# Reading an antibody interface on a glyoxalase-family protein

The target is a glyoxalase/bleomycin resistance protein/dioxygenase from Alphaproteobacteria, and the binder is an antibody Fv.

Target sequence: MILELHHIQLAMPEGEEQAARTFYCDVLGLCEVDKPEELRSRGGAWFESGSVKVHLGVETPFAPAKKAHPAFRVEKLDRAIAALQSRGIGFRFDTDLPGVRRIYVSDPFGNRIELLELI

Starting Fv: VH: QLQLQESGPGLVKPSETLTLTCTVSGGSISAGKVMWVWIRQPPGKGLEWIGHIFLSGNTYYNPSLKSRVTVSVDTSKNQFSLKLNSVAATDTALYYCARASLLDDLFAADIWGQGTLVTVSS VL: QSALTQPASVSGSPGQSITISCTGTSSDKVREEYVSWYQQHPGKAPELMIYKVNKRPSGVSDRFSGSKSGNTASLTISGLQAEDEADYYCSSLDNNGNYVFGGGTKLTVL

Predicted complex (target, then binder):
């Protein structure tokens, strides 16, 4: 039946592709990839690194989900925290889970993102 | 090699603004992944983290002081500064500037100035 | 009230080992994995002795070690010497990444 997660779709405001690049590329270390030709007029941007695929699509009117979020595994959470702090991006720890350290961060649009390290 | 030195008034009247400057020598304030930090210690009492600043200009302040505190960086003078508004007798303390490195996931103040005593008195 | 609790004082004799505790009042407010320890001699600036629970900066004696268990971190000083007489502060991050200090512990070498 289901084999794997292919990509995650997040919403973004119209015309905010540069803010998306700043966060998903410069902060999170993903790479922007070209959208298929037939989808380019919709706006938004696609970001990938290895098997991680994040699609940001324009939604009008825009409102970020308050609870729903992706969780991304990072190699070293402390390095992710250092990168966020050095760029002035707020984050918050939450209750630890067995074998997991994690934080929450918001993208520029208010989408909730979880970053976690398996321990 | 890197050294920090606090400077500013030793005496400030109540309700006025305290301004302190930290001069960085033996290295550039712009070098590395670091935070520039202000910490204080009331006489005979413990340490209190006031706030810190990154070269980006982003700041973090102790919530109990946030409404009165401003930290800034002047890269052309290799300095960073503290302003504390509306001071009271409870702001009498030894004030330290410090550096916290983010390299090697340190998350601690590894280089400290010598401290400067500020007394709030009429 | 500090979010990190330390005993007000501890004492030991030369050559002994002593331990100073640092306990979070709530794990939801303080992250024990980022505990650091500072030594402060009278009239001197604090000096970083331990960071991230158990790591020593270059130049700090291996007589100083750190550990944690549950919501409590510990600084252990082995082979106690007269020069170890000082105030000791623990520090960590709260859940929002702000830095907090414990109240401090005065170590007396008898």
């Amino acid at each position: 039946m289901i084999l794997e997660l292919h990509h995650i779709q997040l919403a973004m405001p119209e015309g905010e592709e540069q803010a998306a690049r700043t966060f998903y590329c410069d902060v999170l270390g993903l790479c922007e990839v070209d959208k298929p030709e037939e989808l380019r007029s919709r706006g938004g941007a696609w970001f990938e690194s290895g098997s991680v695929k994040v699609h940001l699509g324009v939604e009008t009117p825009f409102a970020p989900a308050k609870k729903a979020h992706p969780a991304f595994r990072v190699e070293k959470l402390d390095r992710a925290i250092a990168a966020l702090q050095s760029r002035g991006i707020g984050f918050r720890f939450d209750t630890d889970l067995p074998g997991v350290r994690r934080i929450y961060v918001s993208d520029p649009f208010g989408n909730r993102i979880e970053l976690l390290e398996l321990i | 090699q890197l050294q920090l030195q606090e400077s500013g008034p030793g005496l400030v009247k109540p309700s006025e603004t305290l301004t302190l400057t930290c001069t960085v020598s033996g290295g550039s304030i712009s070098a590395g992944k670091v935070m520039w930090v202000w910490i204080r210690q009331p006489p005979g009492k413990g340490l209190e983290w006031i706030g810190h600043i990154f070269l980006s200009g982003n700041t973090y302040y102790n919530p109990s002081l946030k409404s009165r505190v401003t930290v800034s960086v002047d890269t052309s003078k290799n300095q960073f500064s503290l302003k504390l508004n509306s001071v009271a007798a409870t702001d009498t303390a030894l004030y330290y500037c410090a550096r916290a490195s983010l390299l090697d996931d340190l998350f601690a103040a590894d280089i400290w100035g010598q401290g400067t005593l500020v007394t709030v008195s009429s | 009230q500090s979010a990190l609790t330390q005993p007000a004082s501890v004492s030991g004799s030369p050559g002994q080992s002593i331990t100073i505790s640092c306990t979070g009042t709530s794990s939801d407010k303080v992250r024990e994995e980022y505990v650091s320890w500072y030594q402060q001699h009278p009239g001197k600036a604090p000096e970083l002795m331990i960071y991230k629970v158990n790591k020593r900066p270059s130049g700090v004696s291996d007589r100083f070690s750190g550990s944690k268990s549950g919501n409590t971190a510990s600084l252990t000083i082995s082979g106690l010497q007269a020069e170890d007489e000082a105030d000791y502060y623990c520090s960590s991050l709260d859940n929002n990444g702000n830095y907090v200090f414990g109240g401090g512990t005065k170590l007396t070498v008898l």

The site covers a target helix running from about D78 to R87, the following loop through F93, and R101 on a strand. At the start, heavy CDR-H2 and CDR-H3 lie along the helix, while the light chain reaches target D78, F93 and R101. Numbering is sequential along each chain.

All structures here are computer models, and every effect on binding is predicted from them rather than measured. Each design is built from and compared with the best one so far, called the reference.

## 1. Heavy S56→Y

My read on the prediction for heavy S56→Y is that affinity probably does not change. The CDR-H2 serine only grazes target S86, and tyrosine finds no lasting partner, while heavy F54 slips off target Q85. The ring adds no interface, and the starting Fv remains the reference.

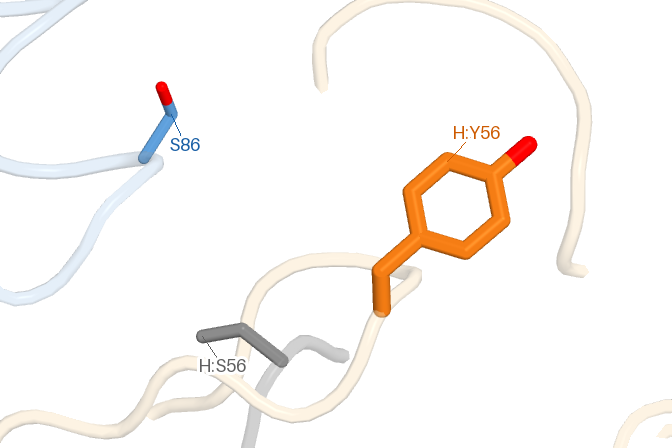
Heavy S56→Y beside target S86, with the old side chain gray, the new one orange and the target blue. Here and below, any dashes link polar atoms that lie close in one sampled model; the text counts only contacts that most of the models share.

## 2. Heavy F54→S

The heavy F54→S replacement is predicted to help binding greatly. Phenylalanine in this CDR-H2 position rests against target Q85 and S86. Serine stays against S86 and adds a hydrogen bond to its backbone. Heavy M35, D105 and F107 gain contact with target Q85, R79 and A82 respectively, and heavy D105 no longer holds its negative charge close to target D78.

Backbone carbonyls are often exposed at the end of a helix, so a small hydrogen-bond donor plausibly fits better than a bulky ring. Some packing on target D78 and G88 is lost, but this design becomes the reference.

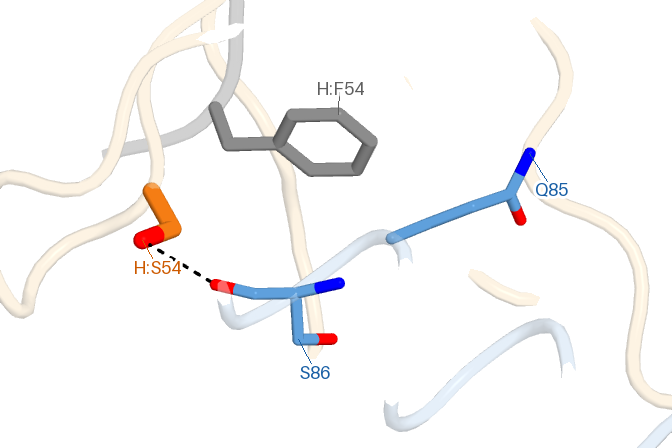
Heavy F54→S with target Q85 and S86.

## 3. Heavy K33→G

Against the reference, heavy K33→G loses on predicted affinity. Neither residue at this CDR-H1 position contacts the target steadily. However, heavy D105 gives up a salt bridge to target K76 and its packing against R79, and again sits near the like charge of D78. Glycine may loosen the support for neighbouring loops, a cost that new contacts from heavy L102 do not offset. Lysine stays.

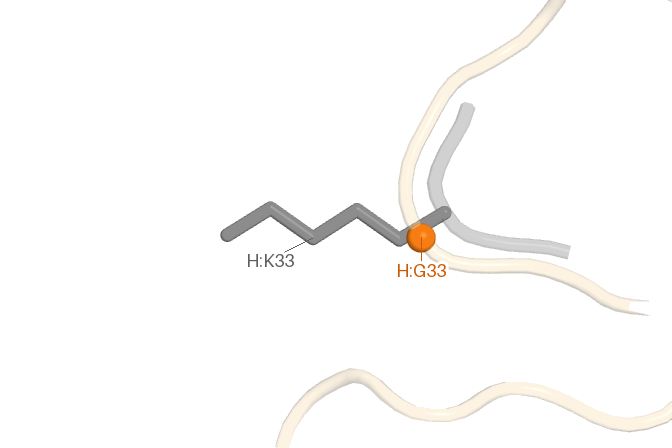
Heavy K33→G, with no target residue near enough to draw.

## 4. Heavy S56→G

With heavy S56→G in place, the binder is predicted to underperform the reference. Glycine, like serine, only brushes target S86. Heavy S54 and N58 gain contacts with target G88, but heavy D105 lets go of target K76 and R79, and heavy F107 leaves target Q85. Trading CDR-H3 contacts for CDR-H2 contacts appears to be a poor exchange, and the reference is unchanged.

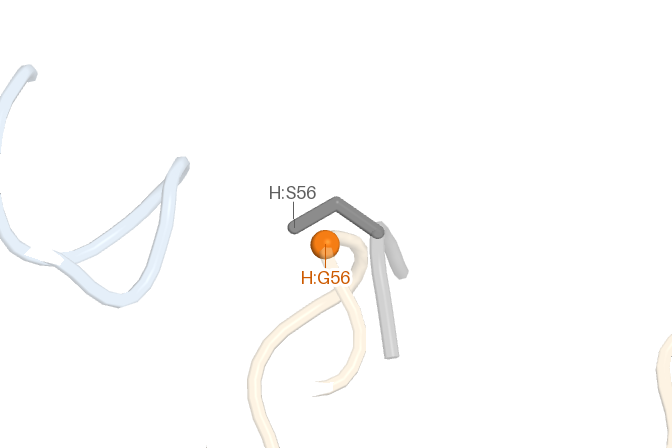
Heavy S56→G, with the old binder laid onto the new pose and no target residue in drawing range.

## 5. Heavy L55→K/S56→G

With heavy L55→K/S56→G, the complex is predicted to form more readily. Leucine has no steady contact, whereas lysine lightly touches target S86. Position 56 loses its own faint touch there, and heavy L102 settles against target A82.

Design 4 carries the glycine alone and loses, so the lysine makes the difference in this background. Its positive charge may suit the partially negative end of the helix, although so slight a contact cannot establish that. Both replacements pass into the new reference.

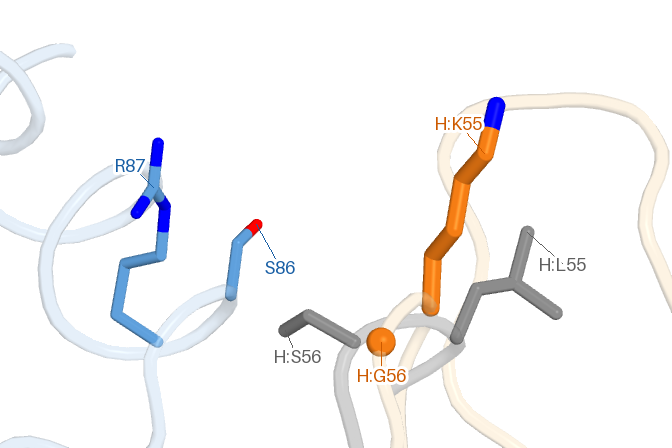
Heavy L55→K/S56→G with target S86 and R87.

## 6. Heavy K33→G

For heavy K33→G on the updated reference, the computed verdict is a loss. Once more, neither residue holds the target, and heavy D105 parts from target K76 and R79 while its charge approaches D78. The same shift in two backgrounds supports an indirect structural role for the lysine, which is kept.

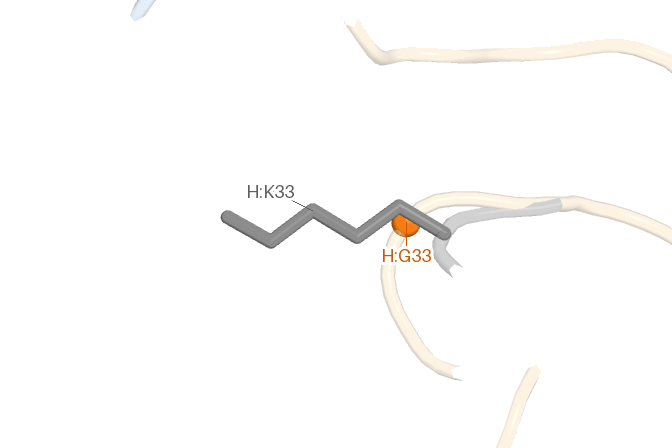
Heavy K33→G, with no target residue close enough to show.

## 7. Heavy L102→V

I read heavy L102→V as a large loss in predicted affinity. Both CDR-H3 side chains lie against target A82, so the direct contact explains little. Heavy D105, though, again exchanges its hold on target K76 and R79 for an unfavourable approach to D78. Valine is shorter and branches next to the backbone, which may change how the loop sits on the helix. Leucine is retained.

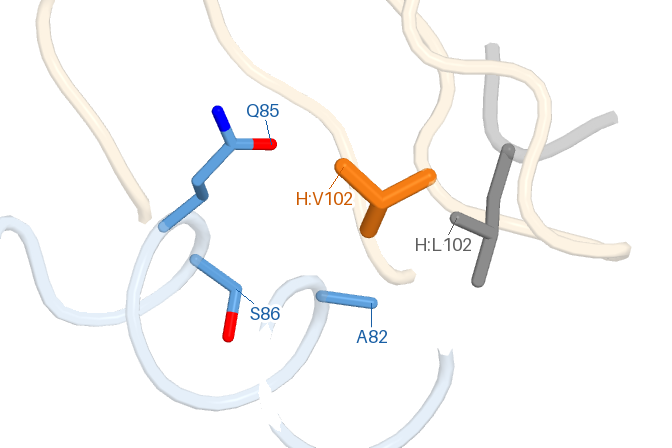
Heavy L102→V with target A82, Q85 and S86.

## 8. Heavy K55→Y

The heavy K55→Y replacement is expected to hurt binding badly. Tyrosine skims target S86 just as lysine does. Farther away, heavy F107 moves from target A82 to D78 and I81, and heavy D105 loses target K76 and R79 as its charge nears D78. With glycine at heavy 56, lysine now ranks above both leucine and tyrosine, suggesting that charge or flexibility serves better here than hydrophobic bulk. The reference keeps it.

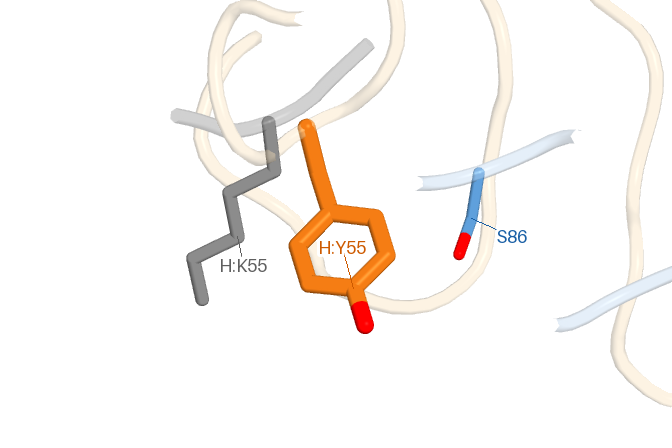
Heavy K55→Y with target S86.

## 9. Heavy A109→F

Against the reference, heavy A109→F wins on predicted affinity. Neither alanine nor phenylalanine at this CDR-H3 position has a steady target contact. Elsewhere, heavy Y60 gains packing against target G90, and heavy L106 against target D78.

There are costs too: heavy L102 leaves target A82, heavy D105 stops packing against target D78, light E33 loses its salt bridge to target R101, and acidic light E32 nears target D78. These mixed changes do not clearly explain the gain, though the ring may brace CDR-H3 from within the antibody. This design becomes the reference.

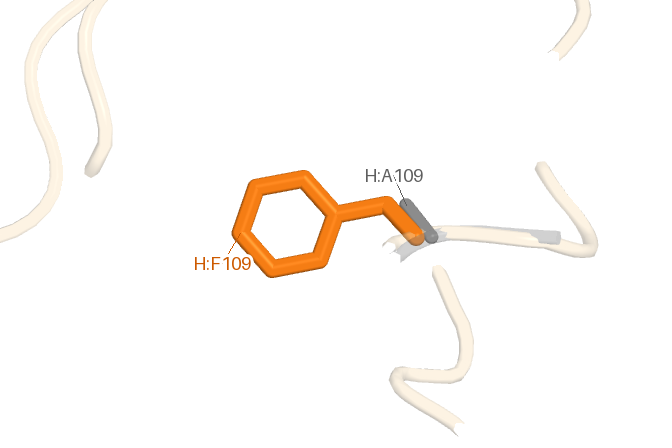
Heavy A109→F, with no target residue near enough to draw.

## 10. Heavy Y60→T

With heavy Y60→T in place, the binder matches the reference in predicted affinity. The CDR-H2 tyrosine lies over target G88 and G90, where the absence of side chains exposes the backbone. Threonine only just reaches G88, so the full ring contact seems dispensable. With nothing gained, tyrosine stays.

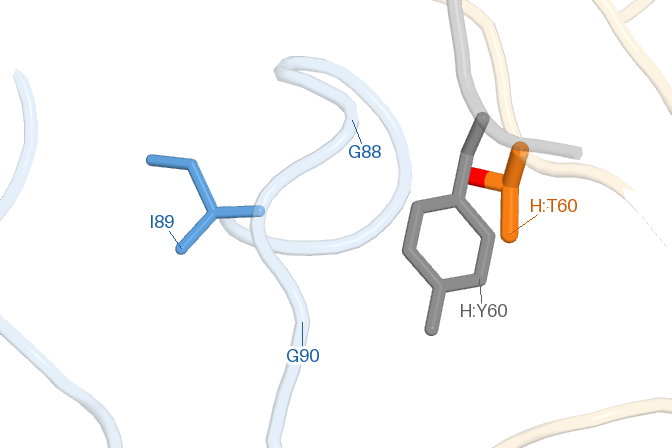
Heavy Y60→T with target G88, I89 and G90.

## 11. Heavy Y60→F

After heavy Y60→F, the complex is expected to form as readily as before. Phenylalanine covers target G88 and G90 as tyrosine does, which suggests that the hydroxyl contributes little. The reference stands.

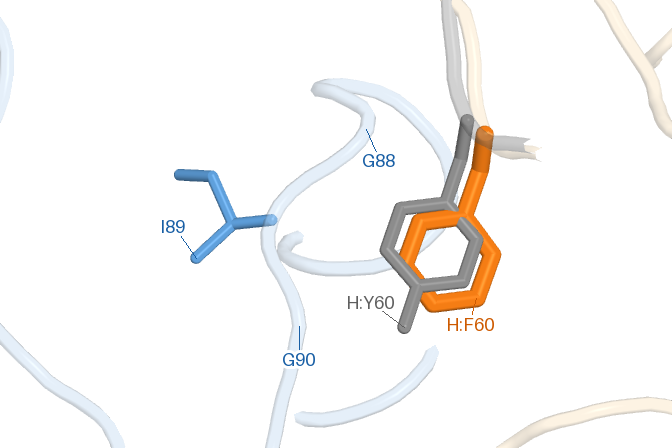
Heavy Y60→F with target G88, I89 and G90.

## 12. Heavy D105→Q

For heavy D105→Q, the computed verdict is a loss. The CDR-H3 aspartate forms salt bridges with target K76 and R79 and rests against R79. Neutral glutamine holds neither, and no other contacts change. This is the most direct evidence that the charge pairing matters, and aspartate is kept.

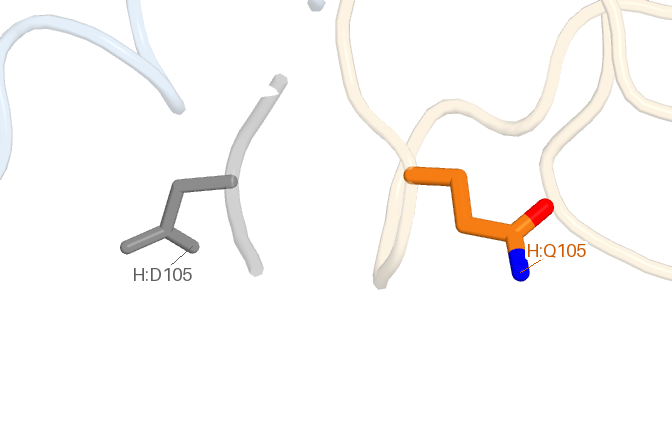
Heavy D105→Q, with the old binder laid onto the new pose and no target residue in drawing range.

## 13. Light N95→W

My read on light N95→W is probably no real difference in predicted affinity. Both CDR-L3 residues make a backbone-to-backbone hydrogen bond with target F93, and tryptophan also spreads over target F93, D94 and T95. Light E33 and Y34 gain polar contacts with target R101, while heavy L106 leaves target D78 and light E32 leaves target F93. The gains and losses may cancel, and asparagine stays.

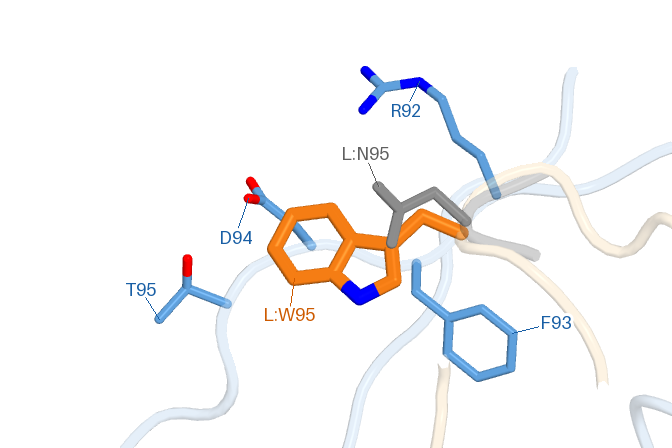
Light N95→W with target R92, F93, D94 and T95.

## 14. Heavy Y60→Q

The heavy Y60→Q replacement is predicted to hurt binding. Glutamine loses the contact with target G88 and G90, and light K52 comes near the like charge of target K76. Because threonine is tolerated, the missing ring alone cannot explain this. Leaving the loop entirely, the new repulsion, or both may be responsible. Tyrosine is retained.

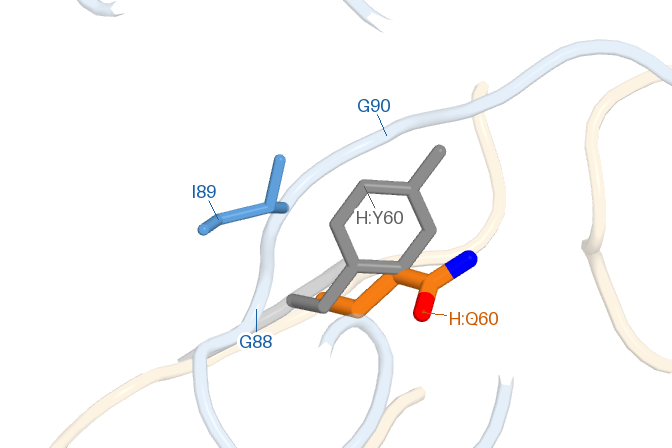
Heavy Y60→Q with target G88, I89 and G90.

## What this target wants from a binder

The best overall is design 9, which carries heavy F54→S/L55→K/S56→G/A109→F. It is predicted to bind far better than the start, with a confidently modelled interface.

Final Fv: VH: QLQLQESGPGLVKPSETLTLTCTVSGGSISAGKVMWVWIRQPPGKGLEWIGHISKGGNTYYNPSLKSRVTVSVDTSKNQFSLKLNSVAATDTALYYCARASLLDDLFAFDIWGQGTLVTVSS VL: QSALTQPASVSGSPGQSITISCTGTSSDKVREEYVSWYQQHPGKAPELMIYKVNKRPSGVSDRFSGSKSGNTASLTISGLQAEDEADYYCSSLDNNGNYVFGGGTKLTVL

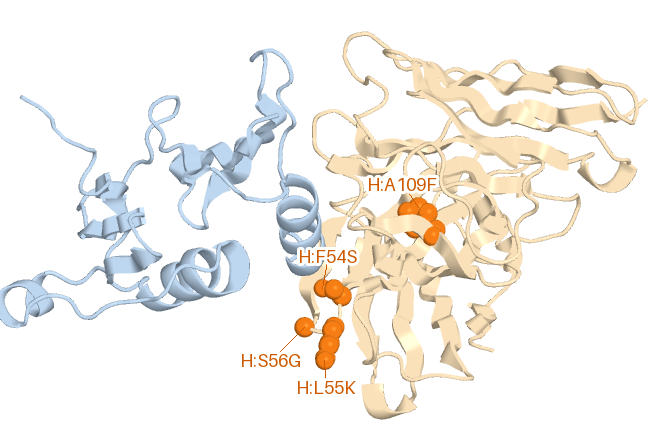
The final complex, with the target pale blue, the binder pale orange and the side chains that differ from the start as orange spheres.

The predictions favor a binder that holds both ends of the target helix. At one end, an acidic heavy D105 pairs with target K76 and R79. At the other, a small polar heavy S54 bonds to the backbone of target S86. Between them, heavy M35, L106 and F107 supply nonpolar packing, while light Y34 spans target D78, I81 and F93, although these four positions are not varied. Light N95 holds target F93 through its backbone, and heavy 60 accepts tyrosine, phenylalanine or threonine beside target G88.

Around that core, the predictions favor lysine at heavy 33 and 55, leucine at heavy 102 and phenylalanine at heavy 109, despite their sparse direct contacts. They disfavor the aromatic rings tried at heavy 54 and 55, glutamine at heavy 60 or 105, and heavy G56 without K55. The most consistent warning sign is a replacement that draws heavy D105 away from its basic partners and toward target D78.